The target is a bacterial DUF177 domain-containing protein.

Target sequence: MKINIQDIDVHPIEMDDEISLEFISPLIREYYPNQATVHVHAEKIKKDVRVRIELLTRAHYTCDRCLDEFDVRFTARIEQQYHQGAGELLDEEIIRIAADAIEIDINPVISEMMLLNHPLKMLCKEECKGICPNCGAHLNHEECRCGERPIDPRWDELRKLLK

Starting minibinder sequence: QPVRIYEIPVTLQTLLDAKHIIDEIFRGPNARLGLVVKRRYIRAVERGEDEIIRTRFRRDREIVIVIVRVLVNQ

Structure prediction before any mutation:
């Protein structure tokens, strides 16, 4: 996704687009198979361009407890500064662009935003009961088949603490 | 003052795990510095470049040193 900055000295840039996420890191790409809606606000002060990016897509995850596949709304926001032209950059996060640049490719920043906001734990619901480790019963839909062996209440308490 | 040192190796395989560790170390008032560290090592991994990222801050009554070693060319 490229943003046109030709008029950024005159007014802030507002841009909306729908994009495919096939360019993002292969580590997480499989979880974001749908198109994303991207909103961009960019403004320039002297030679510094500040870009705010908002992204919305439908994520496709596998639940870490019960292994069911599910879809969930994914949103993310990031800010990126660019410096137009020559000079030493005091901050390593600042991206240099040419003095005569008419556009900025924000795909690298979108990819970074997706990695930063990717969840560590994917649950279909907060109270997901998961799979019985002994018999493989899906405890959200059926009872444990282990007979009279009750689930230890201490495991439920410990799991709540470890979230 | 006591000093605490964290060394965190980052590869393609451990990138997401390293993110969690950084979030825990930099929790609270150091979260912005943690974000800076994460953005730097993510960019190093995406460029395929080995890098050493050193940070130092105070937390509680100790000095914390975090060394992130990006190891993508091993």
């Amino acid at each position: 996704m490229k943003i046109n900055i030709q008029d950024i000295d005159v007014h802030p840039i507002e841009m909306d687009d729908e994009i495919s996420l096939e360019f993002i890191s292969p580590l997480i790409r499989e979880y974001y198979p749908n198109q994303a809606t991207v909103h961009v606000h960019a403004e320039k002060i002297k030679k510094d361009v500040r870009v705010r990016i908002e992204l919305l897509t439908r994520a496709h995850y596998t639940c870490d407890r019960c292994l069911d596949e599910f879809d969930v709304r994914f949103t993310a926001r990031i800010e990126q500064q660019y410096h137009q032209g020559a000079g030493e950059l005091l901050d390593e996060e600042i991206i240099r662009i040419a003095a005569d640049a008419i556009e900025i490719d924000i795909n690298p920043v979108i990819s970074e935003m997706m990695l930063l906001n990717h969840p560590l734990k994917m649950l279909c619901k907060e109270e997901c009961k998961g799979i019985c480790p002994n018999c493989g019963a899906h405890l959200n839909h059926e009872e444990c088949r282990c007979g009279e062996r009750p689930i230890d209440p201490r495991w439920d308490e410990l799991r709540k603490l470890l979230k | 003052q006591p000093v605490r040192i964290y060394e965190i190796p980052v590869t393609l395989q451990t990138l997401l795990d390293a993110k969690h560790i950084i979030d825990e170390i930099f929790r609270g008032p150091n979260a912005r510095l943690g974000l800076v560290v994460k953005r730097r090592y993510i960019r190093a991994v995406e460029r395929g470049e080995d890098e050493i990222i050193r940070t130092r801050f105070r937390r509680d009554r100790e000095i914390v040193i975090v060394i992130v070693r990006v190891l993508v060319n091993q």

All structures here are modeled, and the effects on binding are estimates that have not been tested by experiment.

## Mutant 1: positions 39 and 46

What does Arg39→Tyr + Glu46→Gln do in the binder's second helix? Arg39 forms a salt bridge with target Glu112, hydrogen-bonds to target Gln80 and the Glu79 backbone, and rests against target Ile78 and Leu116. Glu46 only grazes target Ser111 and Leu115.

Result: Predicted affinity falls far below that of the starting design, which remains the running best. No reliable bound structure emerges. Tyrosine lacks the charge to pair with target Glu112, a plausible cause, although the two mutations cannot be judged separately.

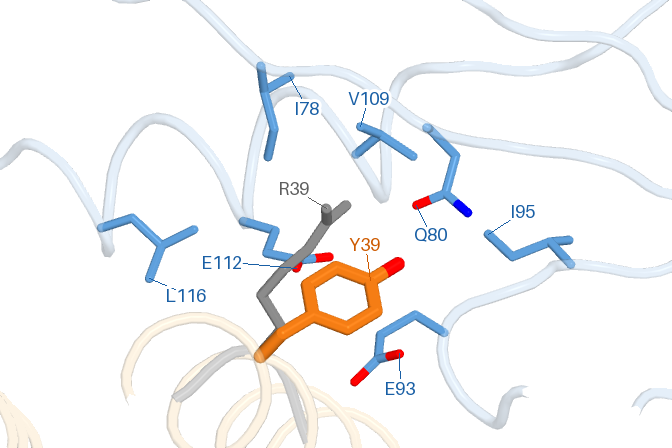
Arg39→Tyr is overlaid on the earlier pose near target Ile78, Gln80, Glu112 and Leu116, with the old side chain gray, the new one orange and target residues blue. Dashes in these pictures mark polar contacts in a single prediction; a bond that most other predictions lack is treated as absent in the text.

## Mutant 2: positions 36 and 43

How does the binder fare with Val36→Tyr + Arg43→His, both in helix 2? Val36 touches target Glu93. Arg43 pairs with target Glu112, hydrogen-bonds to target Gln80 and the Glu93 backbone, and lies against target Ile95.

Result: This mutant is expected to be a much weaker binder, and its placement on the target is uncertain. Histidine is shorter than arginine and mostly neutral, so it probably cannot sustain the same polar network. The bulk of Tyr36 may also matter.

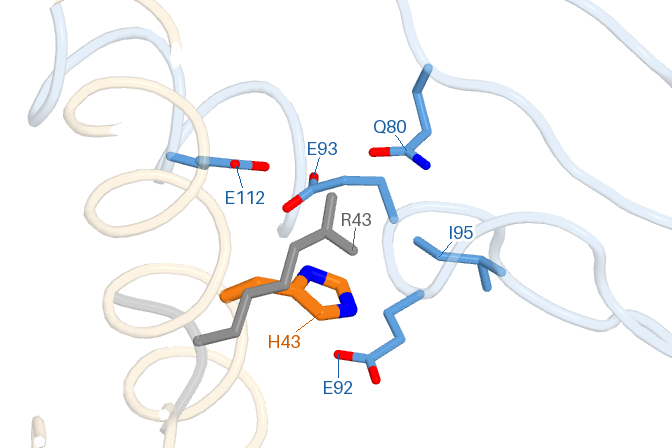
Arg43→His is shown with target Gln80, Glu93, Ile95 and Glu112.

## Mutant 3: positions 36 and 39

What happens when Val36→Lys + Arg39→His moves a positive charge along the binder's helix 2? Val36 sits against target Glu93, while Arg39 links target Glu79, Gln80 and Glu112.

Result: The pair is predicted to weaken binding greatly, leaving no dependable model of the complex. Lysine should suit an acidic neighbor, but a charge at position 36 apparently cannot stand in for arginine at 39.

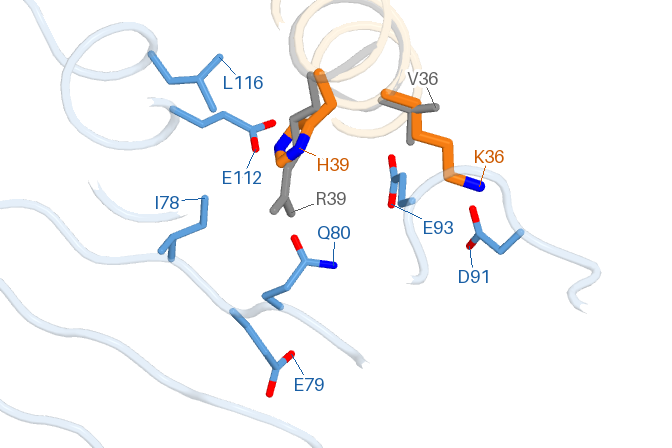
Val36→Lys + Arg39→His appears beside target Gln80, Asp91, Glu93 and Glu112.

## Mutant 4: positions 39 and 43

What follows from Arg39→Tyr + Arg43→Tyr? Both binder arginines, a helical turn apart, reach target Gln80 and Glu112.

Result: Predicted affinity falls steeply, and no clear binding arrangement is found. Tyrosine can donate a hydrogen bond, but its rigid, neutral ring likely leaves target Glu112 without a charged partner.

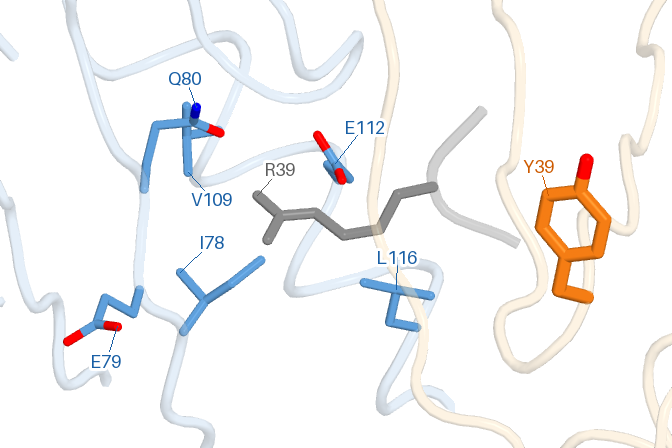
Arg39→Tyr is laid onto the earlier pose among target Ile78, Glu79, Gln80 and Glu112.

## Mutant 5: positions 19 and 39

How does Lys19→Val + Arg39→Ile affect the binder? Lys19, in helix 1, lies along target Leu115 and Leu116 and hydrogen-bonds to the target backbone at Leu116 and His118. Arg39 pairs with target Glu112.

Result: A far weaker binder is expected, with no trustworthy placement. Both replacements offer hydrocarbon surface but are short and lack side-chain hydrogen-bond donors, which suggests that nonpolar contact is insufficient at one or both sites.

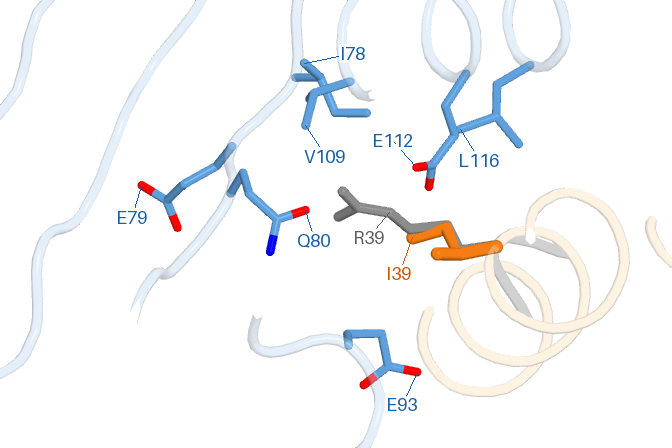
Arg39→Ile is superimposed on the earlier pose near target Ile78, Gln80, Glu112 and Leu116.

## Mutant 6: positions 36 and 71

What comes of Val36→Arg + Leu71→Asp? Binder Val36 touches target Glu93, whereas Leu71, in the binder's third strand, has no consistent target contact.

Result: Predicted affinity rises, and both mutations enter the running best. Arg36 stays against target Glu93 and forms salt bridges with it and with target Asp91. Asp71 makes no lasting contact. Matching this acidic loop with a positive charge is the likeliest explanation, though an indirect contribution from Asp71 is possible.

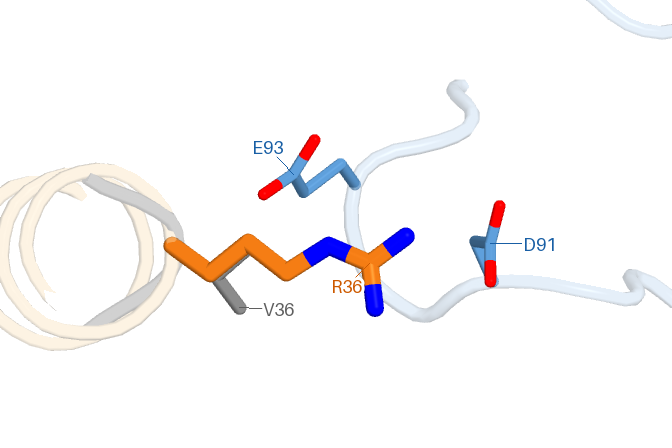
Val36→Arg is drawn with target Asp91 and Glu93.

## Mutant 7: positions 39 and 42

What is the effect of Arg39→His + Ile42→Leu in the binder's helix 2? Arg39 bonds with target Glu79, Gln80 and Glu112, and Ile42 nestles against target Leu115 and Leu116.

Result: The mutations are predicted to weaken binding sharply, and the new contacts cannot be assigned. Leucine preserves isoleucine's size and nonpolar character, so losing Arg39 is the stronger suspect, although altered branching at 42 could contribute.

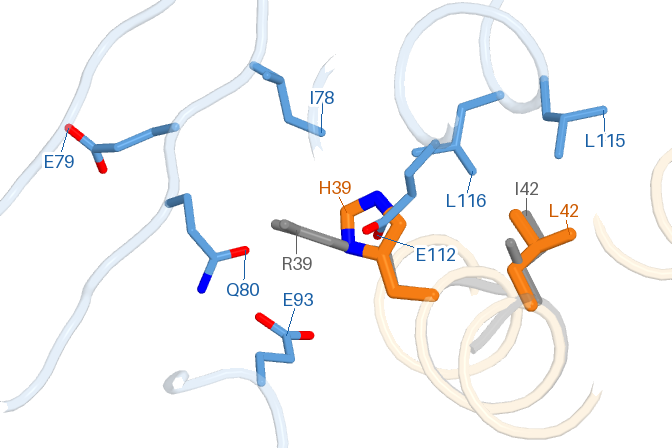
Arg39→His + Ile42→Leu is overlaid on the earlier pose beside target Gln80, Glu112, Leu115 and Leu116.

## Mutant 8: positions 20 and 43

How does the binder respond to His20→Ile + Arg43→Asn? His20, in helix 1, leans on target Leu120. Arg43 engages target Gln80, Glu112 and the Glu93 backbone.

Result: Predicted affinity falls a long way, with no convincing bound arrangement. Isoleucine is a reasonable neighbor for leucine, so the likelier problem is Asn43, which is polar but has neither arginine's reach nor its charge.

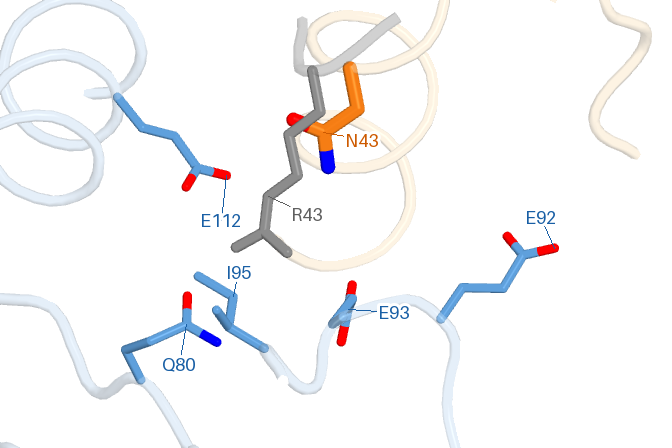
Arg43→Asn is shown near target Gln80, Glu93, Ile95 and Glu112.

## Mutant 9: positions 12 and 38

What does Leu12→Pro + Lys38→Leu change? Leu12, in a binder loop, brushes target Leu27, and Lys38, in helix 2, rests on target Leu116.

Result: This pair is predicted to strengthen binding and is carried into the running best. Both new residues keep their predecessors' contacts. Elsewhere, binder Leu16 gains contact with target Leu27, and binder Arg39 adds a salt bridge to target Glu93. Binder Glu51 no longer sits near the like-charged target Glu92, while binder Lys19 loses its hydrogen bond to the target His118 backbone. Proline might stiffen the loop and adjust the fit, but neither mutation can be credited alone.

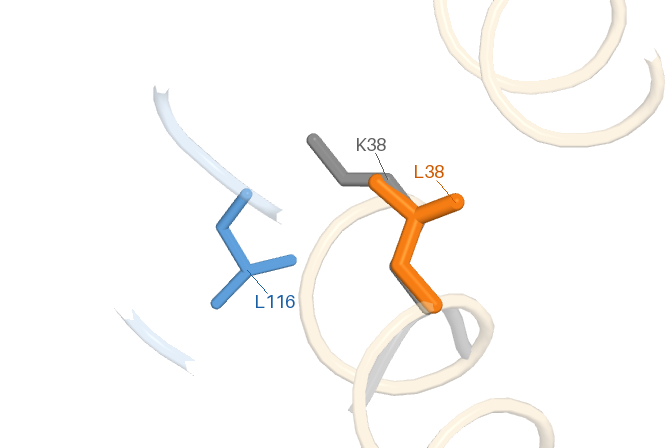
Lys38→Leu appears next to target Leu116.

## Mutant 10: positions 2 and 19

What happens with Pro2→Arg + Lys19→Leu? Pro2 lies in a binder loop with no regular target partner. Lys19 touches target Leu116 and hydrogen-bonds to its backbone.

Result: The mutant is expected to be a much weaker binder. Arg2 finds no stable contact, and Leu19 only skims target Leu115 and Leu116. The loss probably stems from removing lysine's amino group, which can donate hydrogen bonds to backbone carbonyls at the end of the target helix.

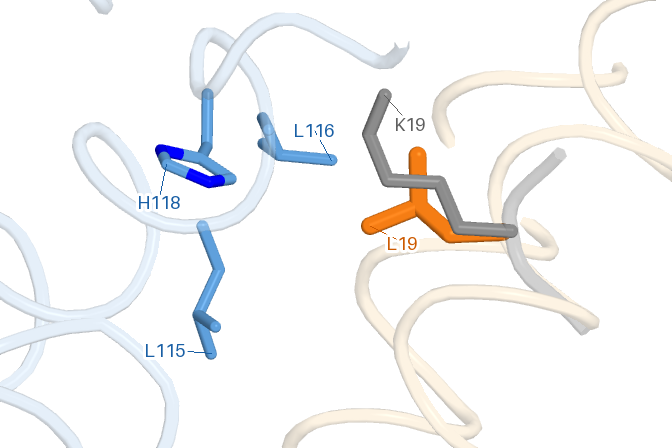
Lys19→Leu is drawn with target Leu115, Leu116 and His118.

## Mutant 11: positions 16 and 36

How does the exchange Leu16→Lys + Arg36→Leu play out? Leu16, in the binder's helix 1, sits against target Leu27 and Ile28, while Arg36 pairs with target Asp91 and Glu93.

Result: Predicted affinity falls heavily, and the binder cannot be placed reliably. Either mutation could be responsible, since one brings a charge to a hydrophobic patch and the other removes the charge that complements an acidic loop.

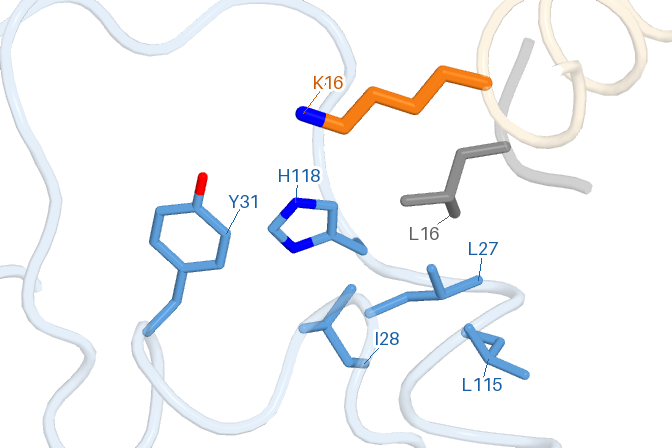
Leu16→Lys is laid onto the earlier pose near target Leu27, Ile28, Tyr31 and His118.

## Mutant 12: positions 36 and 39

What do the rings introduced by Arg36→Tyr + Arg39→His do? Binder Arg36 forms salt bridges with target Asp91 and Glu93, and binder Arg39 with target Glu93 and Glu112.

Result: They are predicted to weaken binding severely, with no well-defined complex. Helix 2 gives up much of the positive charge it presents to these carboxylates, which likely explains the drop.

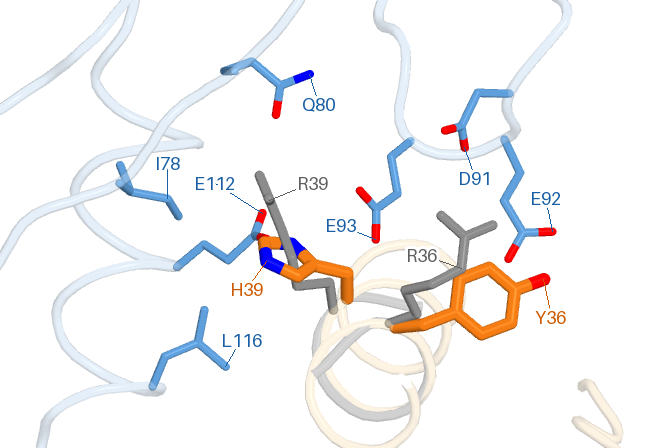
Arg36→Tyr + Arg39→His is superimposed on the earlier pose beside target Gln80, Asp91, Glu93 and Glu112.

## Mutant 13: positions 38 and 41

Where does Leu38→Lys + Tyr41→Val lead? Both sites are in the binder's helix 2. Leu38, originally a lysine, touches target Leu116, and Tyr41 has no persistent target contact.

Result: A stronger binder is expected, and it becomes the running best. Lys38 still meets target Leu116, while Val41 makes no regular contact. Binder Leu16 gains contact with target His118, and binder Lys19 leaves target Leu116 to hydrogen-bond with the target backbone at Leu115 and His118. Contacts at the mutated sites do not explain the gain. Because opposite swaps at position 38 each accompany an improvement, the partner mutations at 12 and 41 may matter more, though neither is tested alone.

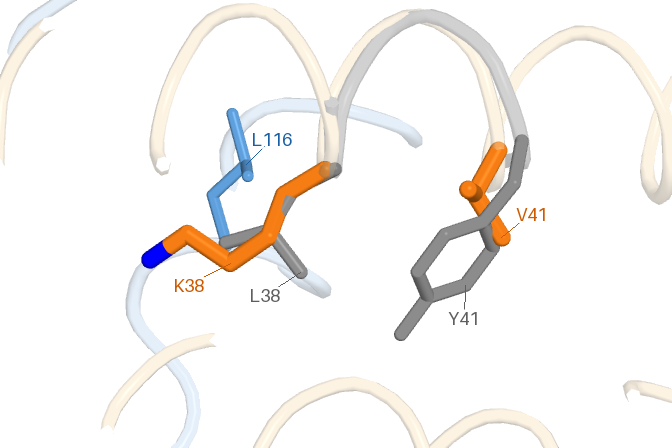
Leu38→Lys + Tyr41→Val is shown with target Leu116.

## Mutant 14: positions 35 and 39

How does Leu35→Phe + Arg39→Met affect the binder? Both helix 2 residues touch target Leu116, and Arg39 also contacts target Ile78, Glu79, Gln80, Glu93 and Glu112.

Result: Predicted affinity falls drastically, and the bound geometry is unresolved. Methionine resembles arginine's flexible stem without its charged tip, which points to the tip as important. Crowding by the larger Phe35 cannot be excluded.

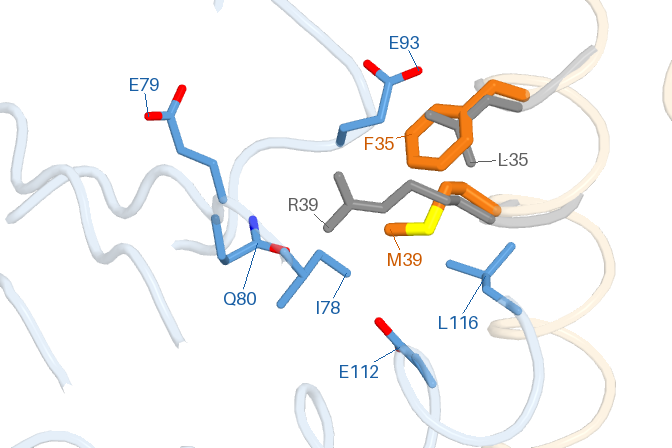
Leu35→Phe + Arg39→Met appears among target Ile78, Gln80, Glu112 and Leu116.

## Mutant 15: positions 16 and 42

What is the effect of Leu16→Thr + Ile42→Asn, one in each binder helix? Leu16 lies against target Leu27, Ile28 and His118, and Ile42 against target Glu112, Leu115 and Leu116.

Result: This combination is predicted to weaken binding greatly. The binder adopts a different pose, in which neither Thr16 nor Asn42 keeps hold of the target. These polar side chains probably cover the target's hydrophobic surface too poorly to maintain the earlier arrangement.

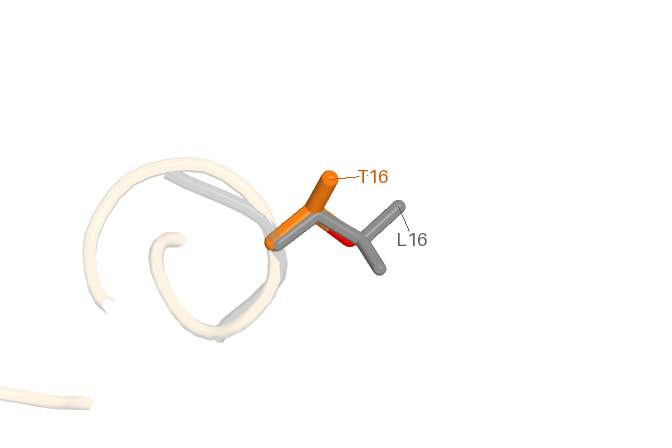
Leu16→Thr is shown with the two binders superimposed and no target residues drawn.

## Mutant 16: positions 13 and 20

What follows from Gln13→Glu + His20→Arg? Gln13, in a binder loop, has no consistent partner on the target, and His20 rests on target Leu120.

Result: Predicted affinity is essentially unchanged, so the running best is kept without these mutations. Glu13 just grazes target Leu27, and Arg20 preserves the contact with target Leu120. Arginine's hydrocarbon stem presumably serves about as well as the histidine ring here.

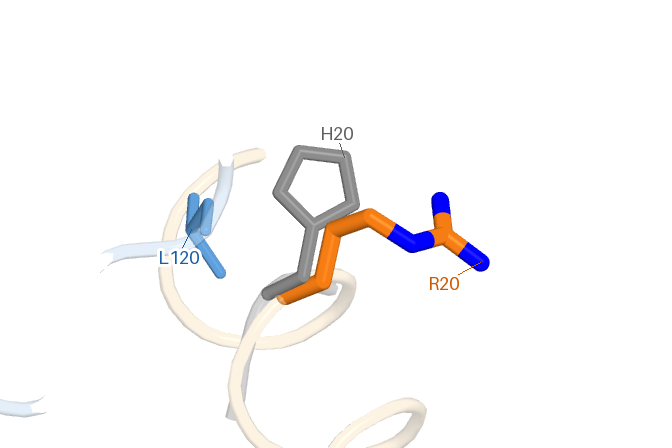
His20→Arg is drawn beside target Leu120.

## Mutant 17: positions 16 and 46

How does the binder fare with Leu16→Tyr + Glu46→Lys? Leu16 fits against target Leu27, Ile28 and His118, while Glu46 makes only glancing contact with target Ser25, Ser111 and Leu115.

Result: It is expected to be a far weaker binder, with no credible position on the target. Tyrosine may be too bulky or too polar for the site leucine fills, although the charge reversal at 46 could also be costly.

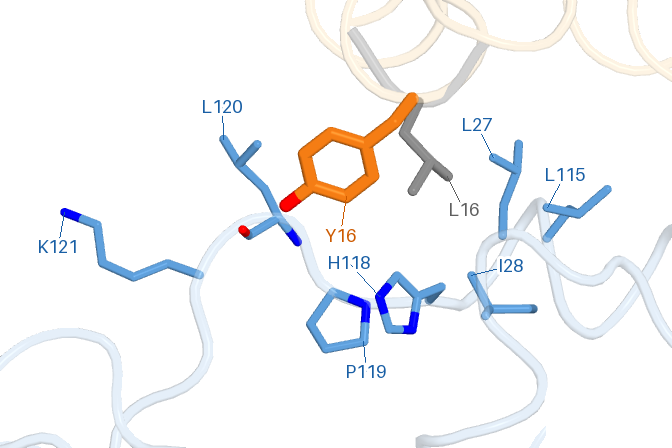
Leu16→Tyr is overlaid on the earlier pose near target Leu27, Ile28, His118 and Leu120.

## Mutant 18: positions 39 and 43

What comes of Arg39→Asn + Arg43→Phe? These binder arginines each hydrogen-bond to target Gln80 and pair with target Glu112.

Result: Predicted affinity falls sharply, and the modeled complex is too uncertain to interpret. A short amide and a nonpolar ring seem unable to reproduce the reach and charge of the arginine pair.

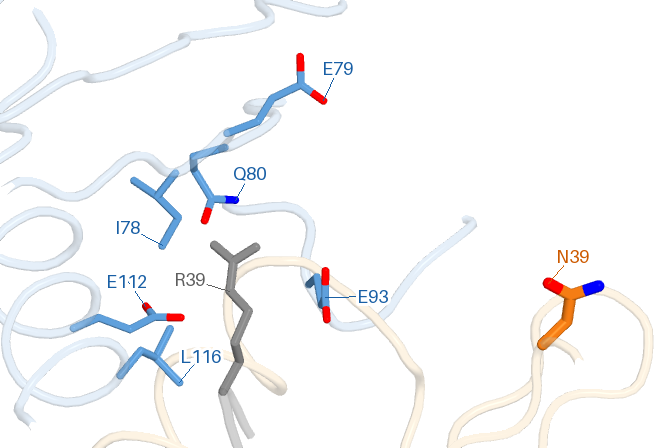
Arg39→Asn is laid onto the earlier pose among target Glu79, Gln80, Glu93 and Glu112.

## Mutant 19: positions 36 and 43

What does Arg36→Lys + Arg43→Leu do? Binder Arg36 pairs with target Asp91 and Glu93, and binder Arg43 bonds to target Gln80, Glu112 and the Glu93 backbone.

Result: The pair is predicted to weaken binding by a wide margin and yields no reliable pose. Lysine retains the charge at 36, whereas leucine can make none of Arg43's polar interactions, so position 43 is the more probable cause.

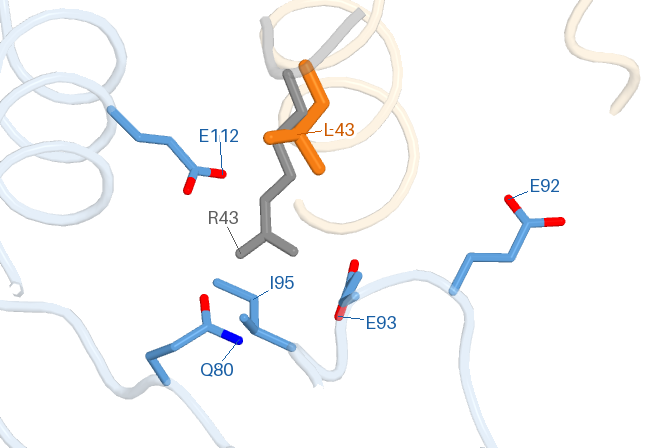
Arg43→Leu is shown with target Gln80, Glu93, Ile95 and Glu112.

## The overall best

Mutant 13 ranks highest and is expected to be a much stronger binder than the starting design. It carries Leu12→Pro + Val36→Arg + Tyr41→Val + Leu71→Asp, with position 38 back at its original lysine, and its interface is modeled with confidence.

Final sequence: QPVRIYEIPVTPQTLLDAKHIIDEIFRGPNARLGLRVKRRVIRAVERGEDEIIRTRFRRDREIVIVIVRVDVNQ

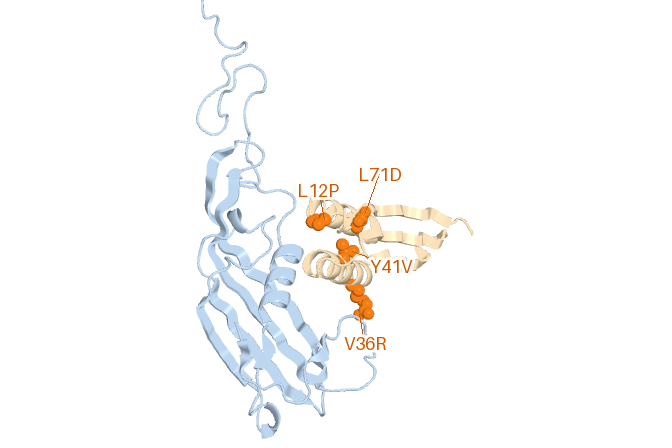
The whole complex shows the target in pale blue and the binder in pale orange, with side chains that differ from the start as orange spheres.

## What this target wants from a binder

The predictions favor long, positively charged side chains along one face of the binder's helix 2. Arg39 and Arg43 converge on target Gln80 and Glu112, and Arg36 extends the charged face to target Asp91 and Glu93. Every mutant lacking Arg39 or Arg43 has far lower predicted affinity, whether the replacement is aromatic, aliphatic or polar. Each carries two mutations, so the case rests on the consistency of that pattern.

Beside this charged region, the models favor aliphatic side chains: binder Leu15 and Leu16 against the target loop around Leu27, and binder Leu35 and Ile42 against the target helix around Leu116. Leu15 is never varied, so its role is inferred from contacts alone. Binder position 19 appears to need a long hydrogen-bond donor such as lysine to reach the target backbone. There seems to be more freedom at binder position 20, which accepts histidine or arginine, and at 38, which accepts lysine or leucine.

The predictions argue against removing charge from the helix 2 arginines, making position 19 nonpolar, putting polar, charged or bulky aromatic residues at 16, or placing a polar residue at 42.